The binder, a 93-residue minibinder, covers a mixed surface on the DUF2442 domain-containing protein of Parabacteroides goldsteinii. That surface includes a nonpolar N-terminus, a cluster of tyrosines, and an acidic patch formed by a strand and a nearby loop. All structures and binding outcomes here are computed predictions, not laboratory measurements.

Target sequence: MILLVTSAEYLGKYSLLCTFNNGEKRKVDLTPLLEYPAYKELADEKEFIRYGVDGTVFWANGADIAPEYLLEHGVEC

Starting binder: GPEEALKSPILQELFKEMLELYEKVEDDPEAMQEVIKALAKKMEEVGVPYEEFENFLEAYMKEIAKGSPEAQLRQGPFMRFMVKALQQYEKLQ

The two are predicted to dock like this:
């Protein structure tokens, strides 16, 4: 099965509430990803909140996050 | 299975064509949508089961994820395009 993100809500402090096509939900703190070059620009919160959802979370600069990462590193809620 | 799907000559040829089309339209959202619809219809014409396309994509995504922690985090725009084509094909089922 290909895991997909179906929605993502911004909770503040670089955290997203993600829902998945398998019925799961996760609250994910994405602060750790900001240290990687591909995500460095998203440390500006105004840029971070400009994400989209299209099978996963992505940004206009080409950055995205694998749904598997969001599921594995998120907290059940 | 996913490993066997990666070896399919039919699926390999189809994915090569998909990449070529993606590269032509990656900067044009309207053209992208038309290509996605056309690819889904082509998948139907080829007659390969939905599960076989899903297995191929799953295995390909696993191969892309090898390497650095950053690579394991990301899928990439082409992978999102491939997922959308599969989703559109699913609707035709």

Every swap changes a binder residue. Each variant is built on and compared with the reference, the best design so far, which is initially the starting binder.

L86M changes a helix 6 leucine that only grazes target I2. True or false: this variant and the reference are predicted to bind about equally?

Result: False; the variant is predicted to bind worse and is set aside. It has no reliable modelled placement, and the faint original contact does not explain why.

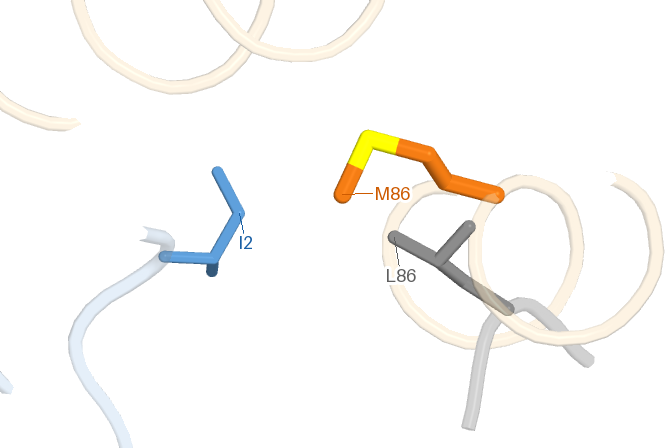
L86M beside target I2, with the old side chain gray, the new one orange and target residues blue, as throughout the close-ups. Here and below, any dashes link polar atoms that lie close in one sampled model; only those that persist from model to model count as bonds in the text.

E26K+E58L+R74M replaces three charged residues. Binder E26, in a loop, has no lasting target contact, while E58 in helix 4 hydrogen-bonds to the backbone of target M1. Binder R74, also in a loop, rests on target Y39, hydrogen-bonds to the G62 backbone and forms a salt bridge with D64. Does the combination reduce predicted affinity?

Result: No, it raises predicted affinity greatly, and this variant becomes the reference. Binder K26 remains out of steady contact, L58 lies against target M1 and I2, and M74 brushes target A38, Y39, D64, I65 and A66. Binder R80 gains a salt bridge with target D54, while Q75 loses its packing against target A66. Leucine plausibly suits the nonpolar N-terminus better than glutamate, but no single swap can be credited.

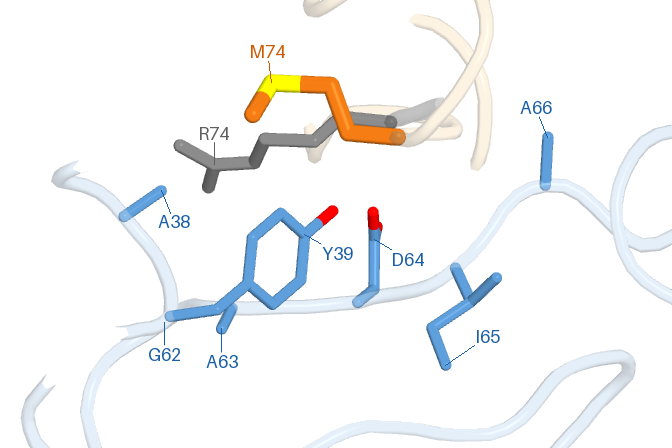
R74M with target A38, Y39 and the stretch from G62 to A66.

K84R alters a helix 6 lysine that forms a salt bridge with target D54. Can this variant out-bind the reference in the prediction?

Result: No, it falls short. Binder R84 keeps the bridge, but R80 loses its own to target D54 and leans on target D64 instead. The bulkier arginine may disturb how the two basic side chains share the acidic patch.

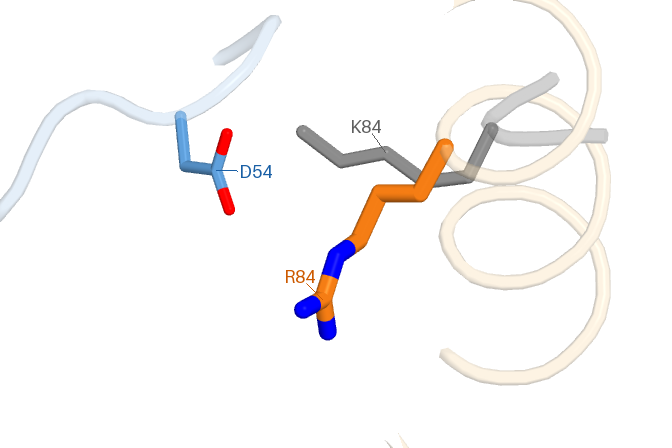
K84R beside target D54.

G76A adds a methyl group to a loop glycine whose backbone hydrogen-bonds to target D64. Is that bad news for binding?

Result: Yes, predicted binding suffers badly, and no dependable bound arrangement emerges. The loop may need a backbone shape that glycine adopts easily, or it may lack room for a side chain.

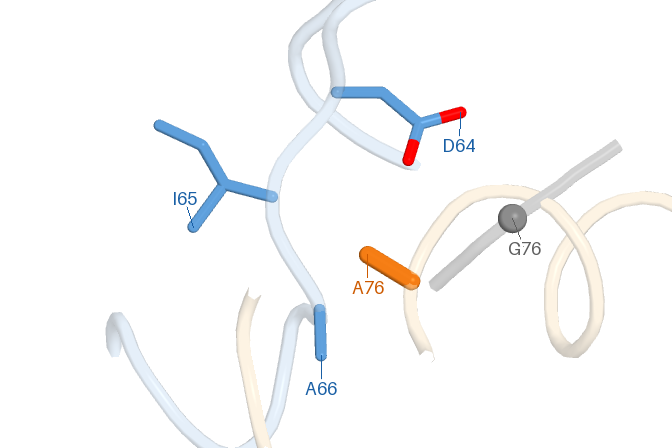
G76A with target D64, I65 and A66.

L86I moves the branch point of a side chain that, in the current reference, sits against target I2. Is it likely to hurt the interaction?

Result: No, the predicted interaction stays about the same, and the reference is kept. Binder I86 makes no steady target contact, while L57 now settles against target I2, perhaps making up the difference.

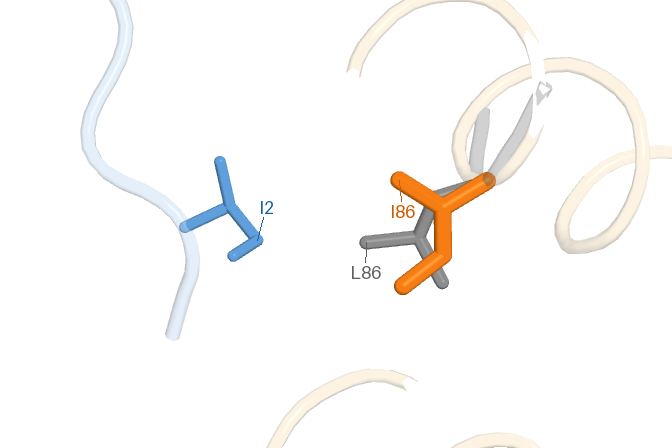
L86I beside target I2.

A31L enlarges a helix 3 residue with no consistent target contact. At a best estimate, does it strengthen, weaken or preserve binding?

Result: It roughly preserves predicted binding and is not carried forward. The leucine does not engage the target either, which probably explains the tie.

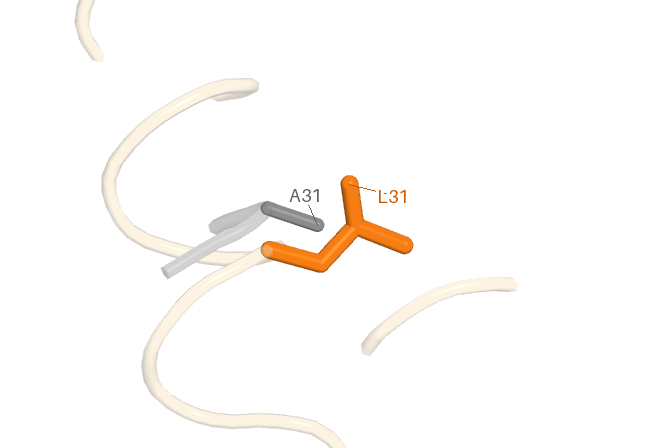
A31L, with no target residue near enough to draw.

L58Y+R80Y+V83Q spans helices 4 and 6. Binder L58 covers target M1 and I2, R80 pairs with target D54 and rests on target F58, and V83 meets target I2. True or false: the variant and the reference have about equal predicted affinity?

Result: False; predicted binding is far worse, with no trustworthy placement from which to read contacts. Losing a positive charge near the acidic patch could matter, as could extra bulk or polarity around target I2, but these effects cannot be separated here.

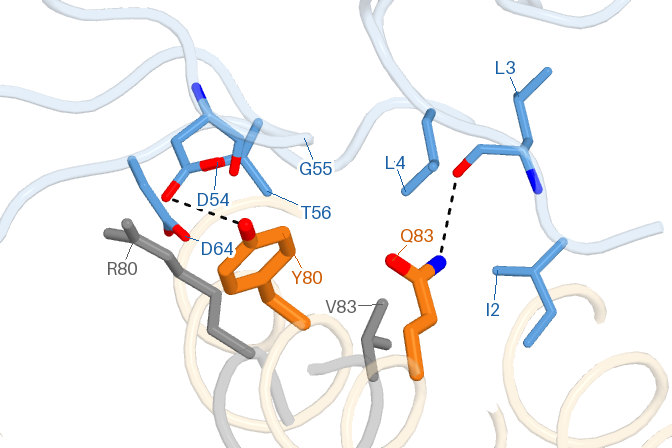
R80Y+V83Q with target I2, L3, L4, D54, G55, T56 and D64.

L57F puts an aromatic ring in place of a helix 4 leucine that lightly touches target I2. Does it reduce affinity?

Result: No, it leaves predicted affinity about as it is, so the reference stands. Binder F57 presses against target I2, M74 gains packing with target Y39, and Q75 and R80 both meet target T56. These added contacts bring no clear advantage.

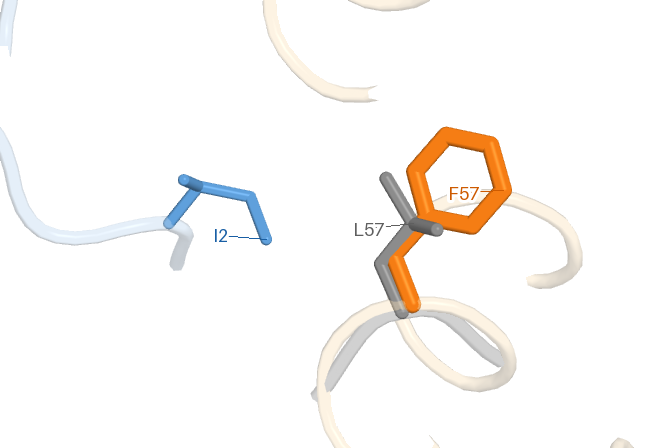
L57F beside target I2.

E54K+Q72Y+Q75A reverses a charge and replaces two glutamines. Binder E54 in helix 4 lies against target M1 and I2 and hydrogen-bonds to the I2 backbone. Binder Q72 in helix 5 skims target A66 and Y69, and the backbone of loop residue Q75 hydrogen-bonds to target D64. Can the variant out-bind the reference?

Result: No, it is predicted to fall far short, and its position on the target is uncertain. A lost hydrogen bond at binder position 54, crowding at 72 or a trimmed side chain at 75 could each contribute.

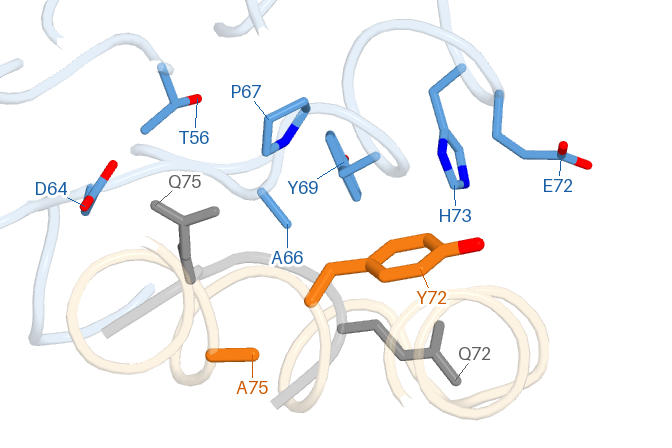
Q72Y+Q75A with target T56, D64, A66, P67, Y69, E72 and H73.

L58F enlarges the helix 4 leucine that covers target M1 and I2. Is this bad news for binding?

Result: Yes, predicted binding suffers. Binder F58 still touches both residues, and E54 gains a hydrogen bond to the target M1 backbone, so the contacts do not explain the decline. A flat, rigid ring may simply fit less well than leucine.

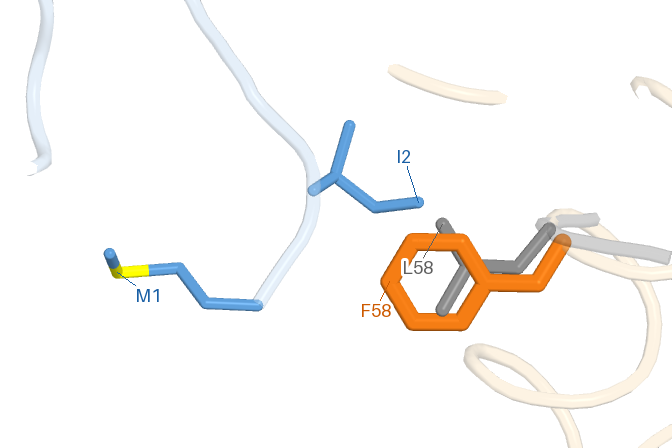
L58F with target M1 and I2.

L86Y brings a ring and a hydroxyl group to the helix 6 position where leucine meets target I2. Would you expect it to hurt the interaction?

Result: No, the modelled interaction is much the same, and leucine stays. Binder Y86 keeps the contact, L57 joins it on target I2, and Q87 reaches target L4. Binder E54, however, loses its hydrogen bond to the target I2 backbone, so gains and losses may cancel.

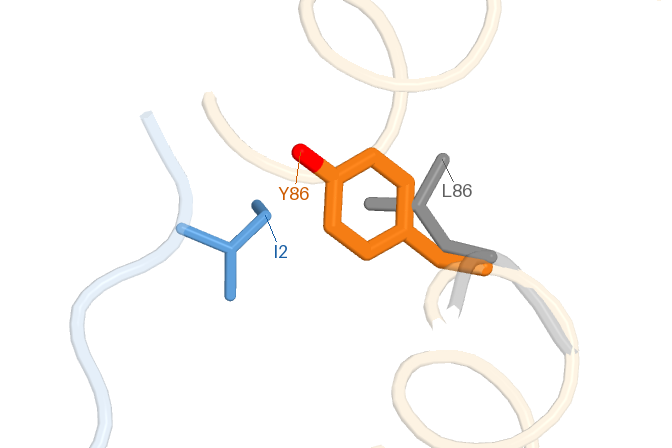
L86Y beside target I2.

L73N+M74L+L86Y combines that tyrosine with two other swaps. Binder L73 in helix 5 nestles among target L33, Y36, Y39 and Y69 and shares a backbone-to-backbone hydrogen bond with target A66. Binder M74 grazes target A38, Y39 and D64 through A66, while L86 rests on target I2. Does the combination strengthen, weaken or preserve binding?

Result: It weakens predicted binding sharply, leaving no convincing bound structure. Since L86Y alone is neutral, suspicion falls on the other swaps. A polar asparagine in the nonpolar tyrosine pocket is a plausible cause, though M74L cannot be excluded.

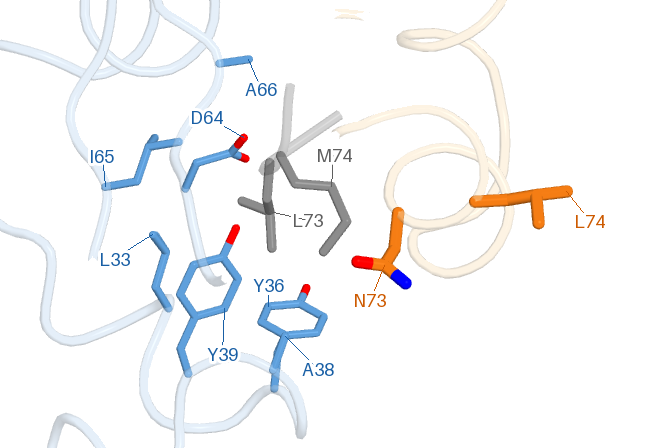
L73N+M74L laid onto the earlier design's pose, with target L33, Y36, A38, Y39, D64, I65 and A66.

L73I replaces the same leucine, held among target L33, Y36, Y39 and Y69, with its isomer. True or false: the variant and the reference are predicted to bind about equally?

Result: False; the variant is predicted to bind better and becomes the reference. Binder I73 keeps those neighbours and the backbone hydrogen bond with target A66. Binder M74 now settles on target Y39, and Q75 on target T56 and A66. Branching nearer the backbone may fill the pocket while seating the adjoining loop more closely.

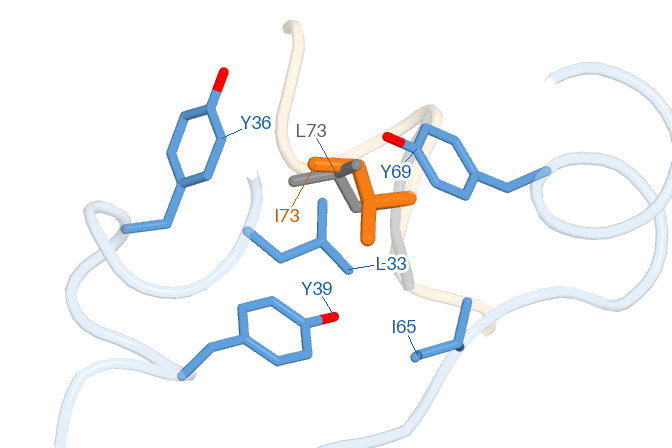
L73I with target L33, Y36, Y39, I65 and Y69.

E70K reverses the charge of a helix 5 residue lying against target Y36. Does it reduce affinity?

Result: No, computed affinity is about unchanged, and the swap is not kept. Binder K70 still meets target Y36, although P69 loses its packing there and M74 loses its packing with target Y39. The contact at position 70 probably relies on the side chain's carbon stem more than its charge.

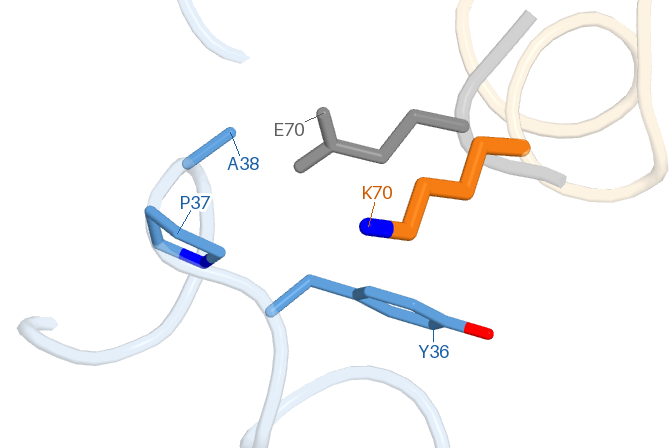
E70K with target Y36, P37 and A38.

E70Q instead turns that glutamate beside target Y36 into a neutral amide. Can this variant out-bind the reference?

Result: No, it ties in the prediction, and glutamate stays. Binder Q70 maintains the contact with target Y36, while P69 again loses it. Negative, positive and neutral side chains fare alike, suggesting that charge matters little here.

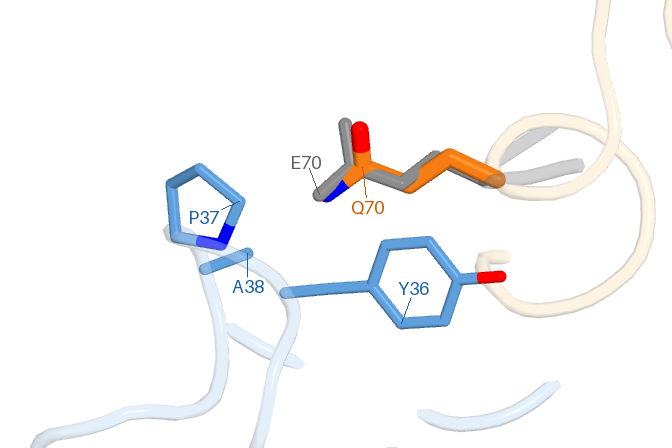
E70Q with target Y36, P37 and A38.

R80L puts a nonpolar side chain in place of the helix 6 arginine that bridges to target D54 and leans on target F58. Is that bad news for binding?

Result: Yes, predicted binding drops. Binder L80 only brushes target D54. Shorter and uncharged, leucine probably cannot replace the arginine's reach or its attraction to the acidic patch.

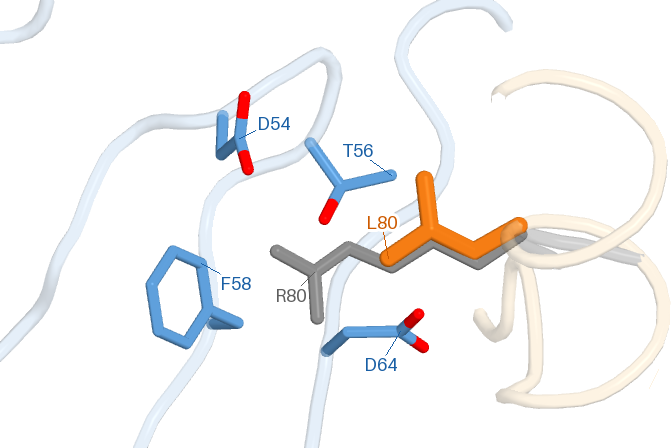
R80L with target D54, T56, F58 and D64.

Q75R adds length and positive charge to a loop residue that rests on target T56 and A66 and hydrogen-bonds through its backbone to target D64. Is it likely to hurt the interaction?

Result: No, it is predicted to help, and the variant becomes the reference. Binder R75 retains those contacts and adds packing with target P67, a hydrogen bond to the target L3 backbone and a salt bridge with target E68. Binder R80 leaves target F58 and gains packing and a salt bridge with target D64. Arginine at position 75 seems to reach partners that glutamine cannot.

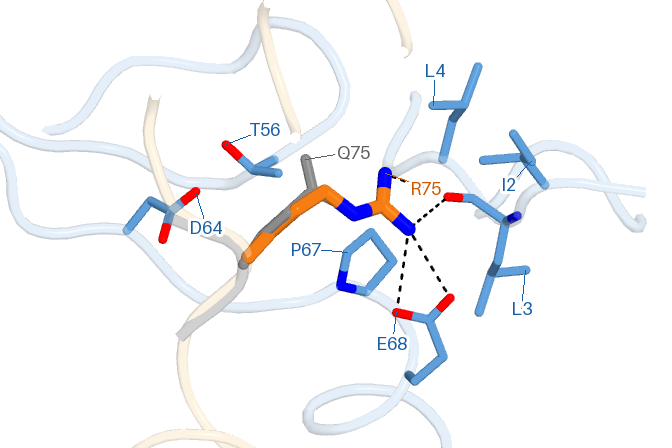
Q75R with target I2, L3, L4, T56, D64, P67 and E68.

The best design overall carries E26K+E58L+L73I+R74M+Q75R. It has a confidently modelled interface and is predicted to bind far better than the starting binder.

Final binder: GPEEALKSPILQELFKEMLELYEKVKDDPEAMQEVIKALAKKMEEVGVPYEEFENFLLAYMKEIAKGSPEAQIMRGPFMRFMVKALQQYEKLQ

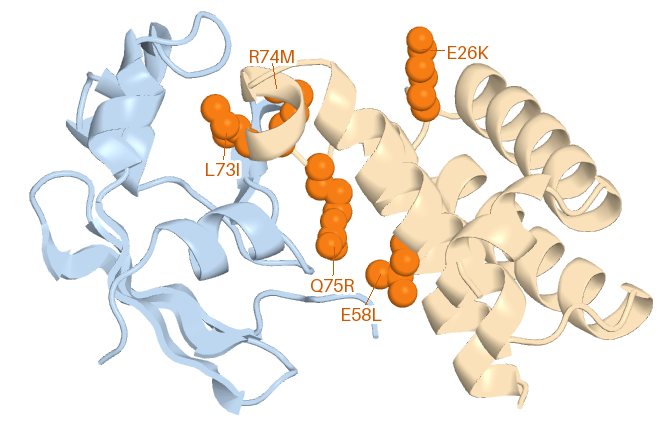
The whole final complex, with the target pale blue, the binder pale orange and side chains that differ from the start as orange spheres.

Against this target, the predictions favor nonpolar cover for the N-terminal M1 and I2, supplied by binder L57, L58, M61, V83 and L86, with E54 alongside. Leucine is preferred to phenylalanine at binder position 58, whereas 57 and 86 accept rings without clear benefit. Methionine at 86 fares worse, though it is tried only on the starting binder. In the pocket of target L33, Y36, Y39 and Y69, the predictions favor a branched nonpolar residue at binder position 73, with isoleucine ahead of leucine. Charge at nearby position 70 makes little difference.

For the target's acidic residues, the favored partners are long, basic side chains: binder R75 for target E68, R80 for target D64, and K84 for target D54. Binder position 76 is best left as glycine, its backbone hydrogen-bonded to target D64. The predictions argue against alanine at 76, leucine at 80 and arginine at 84. They also suggest caution with polar residues at 73 or 83 and a reversed charge at 54, although those swaps appear only in combinations.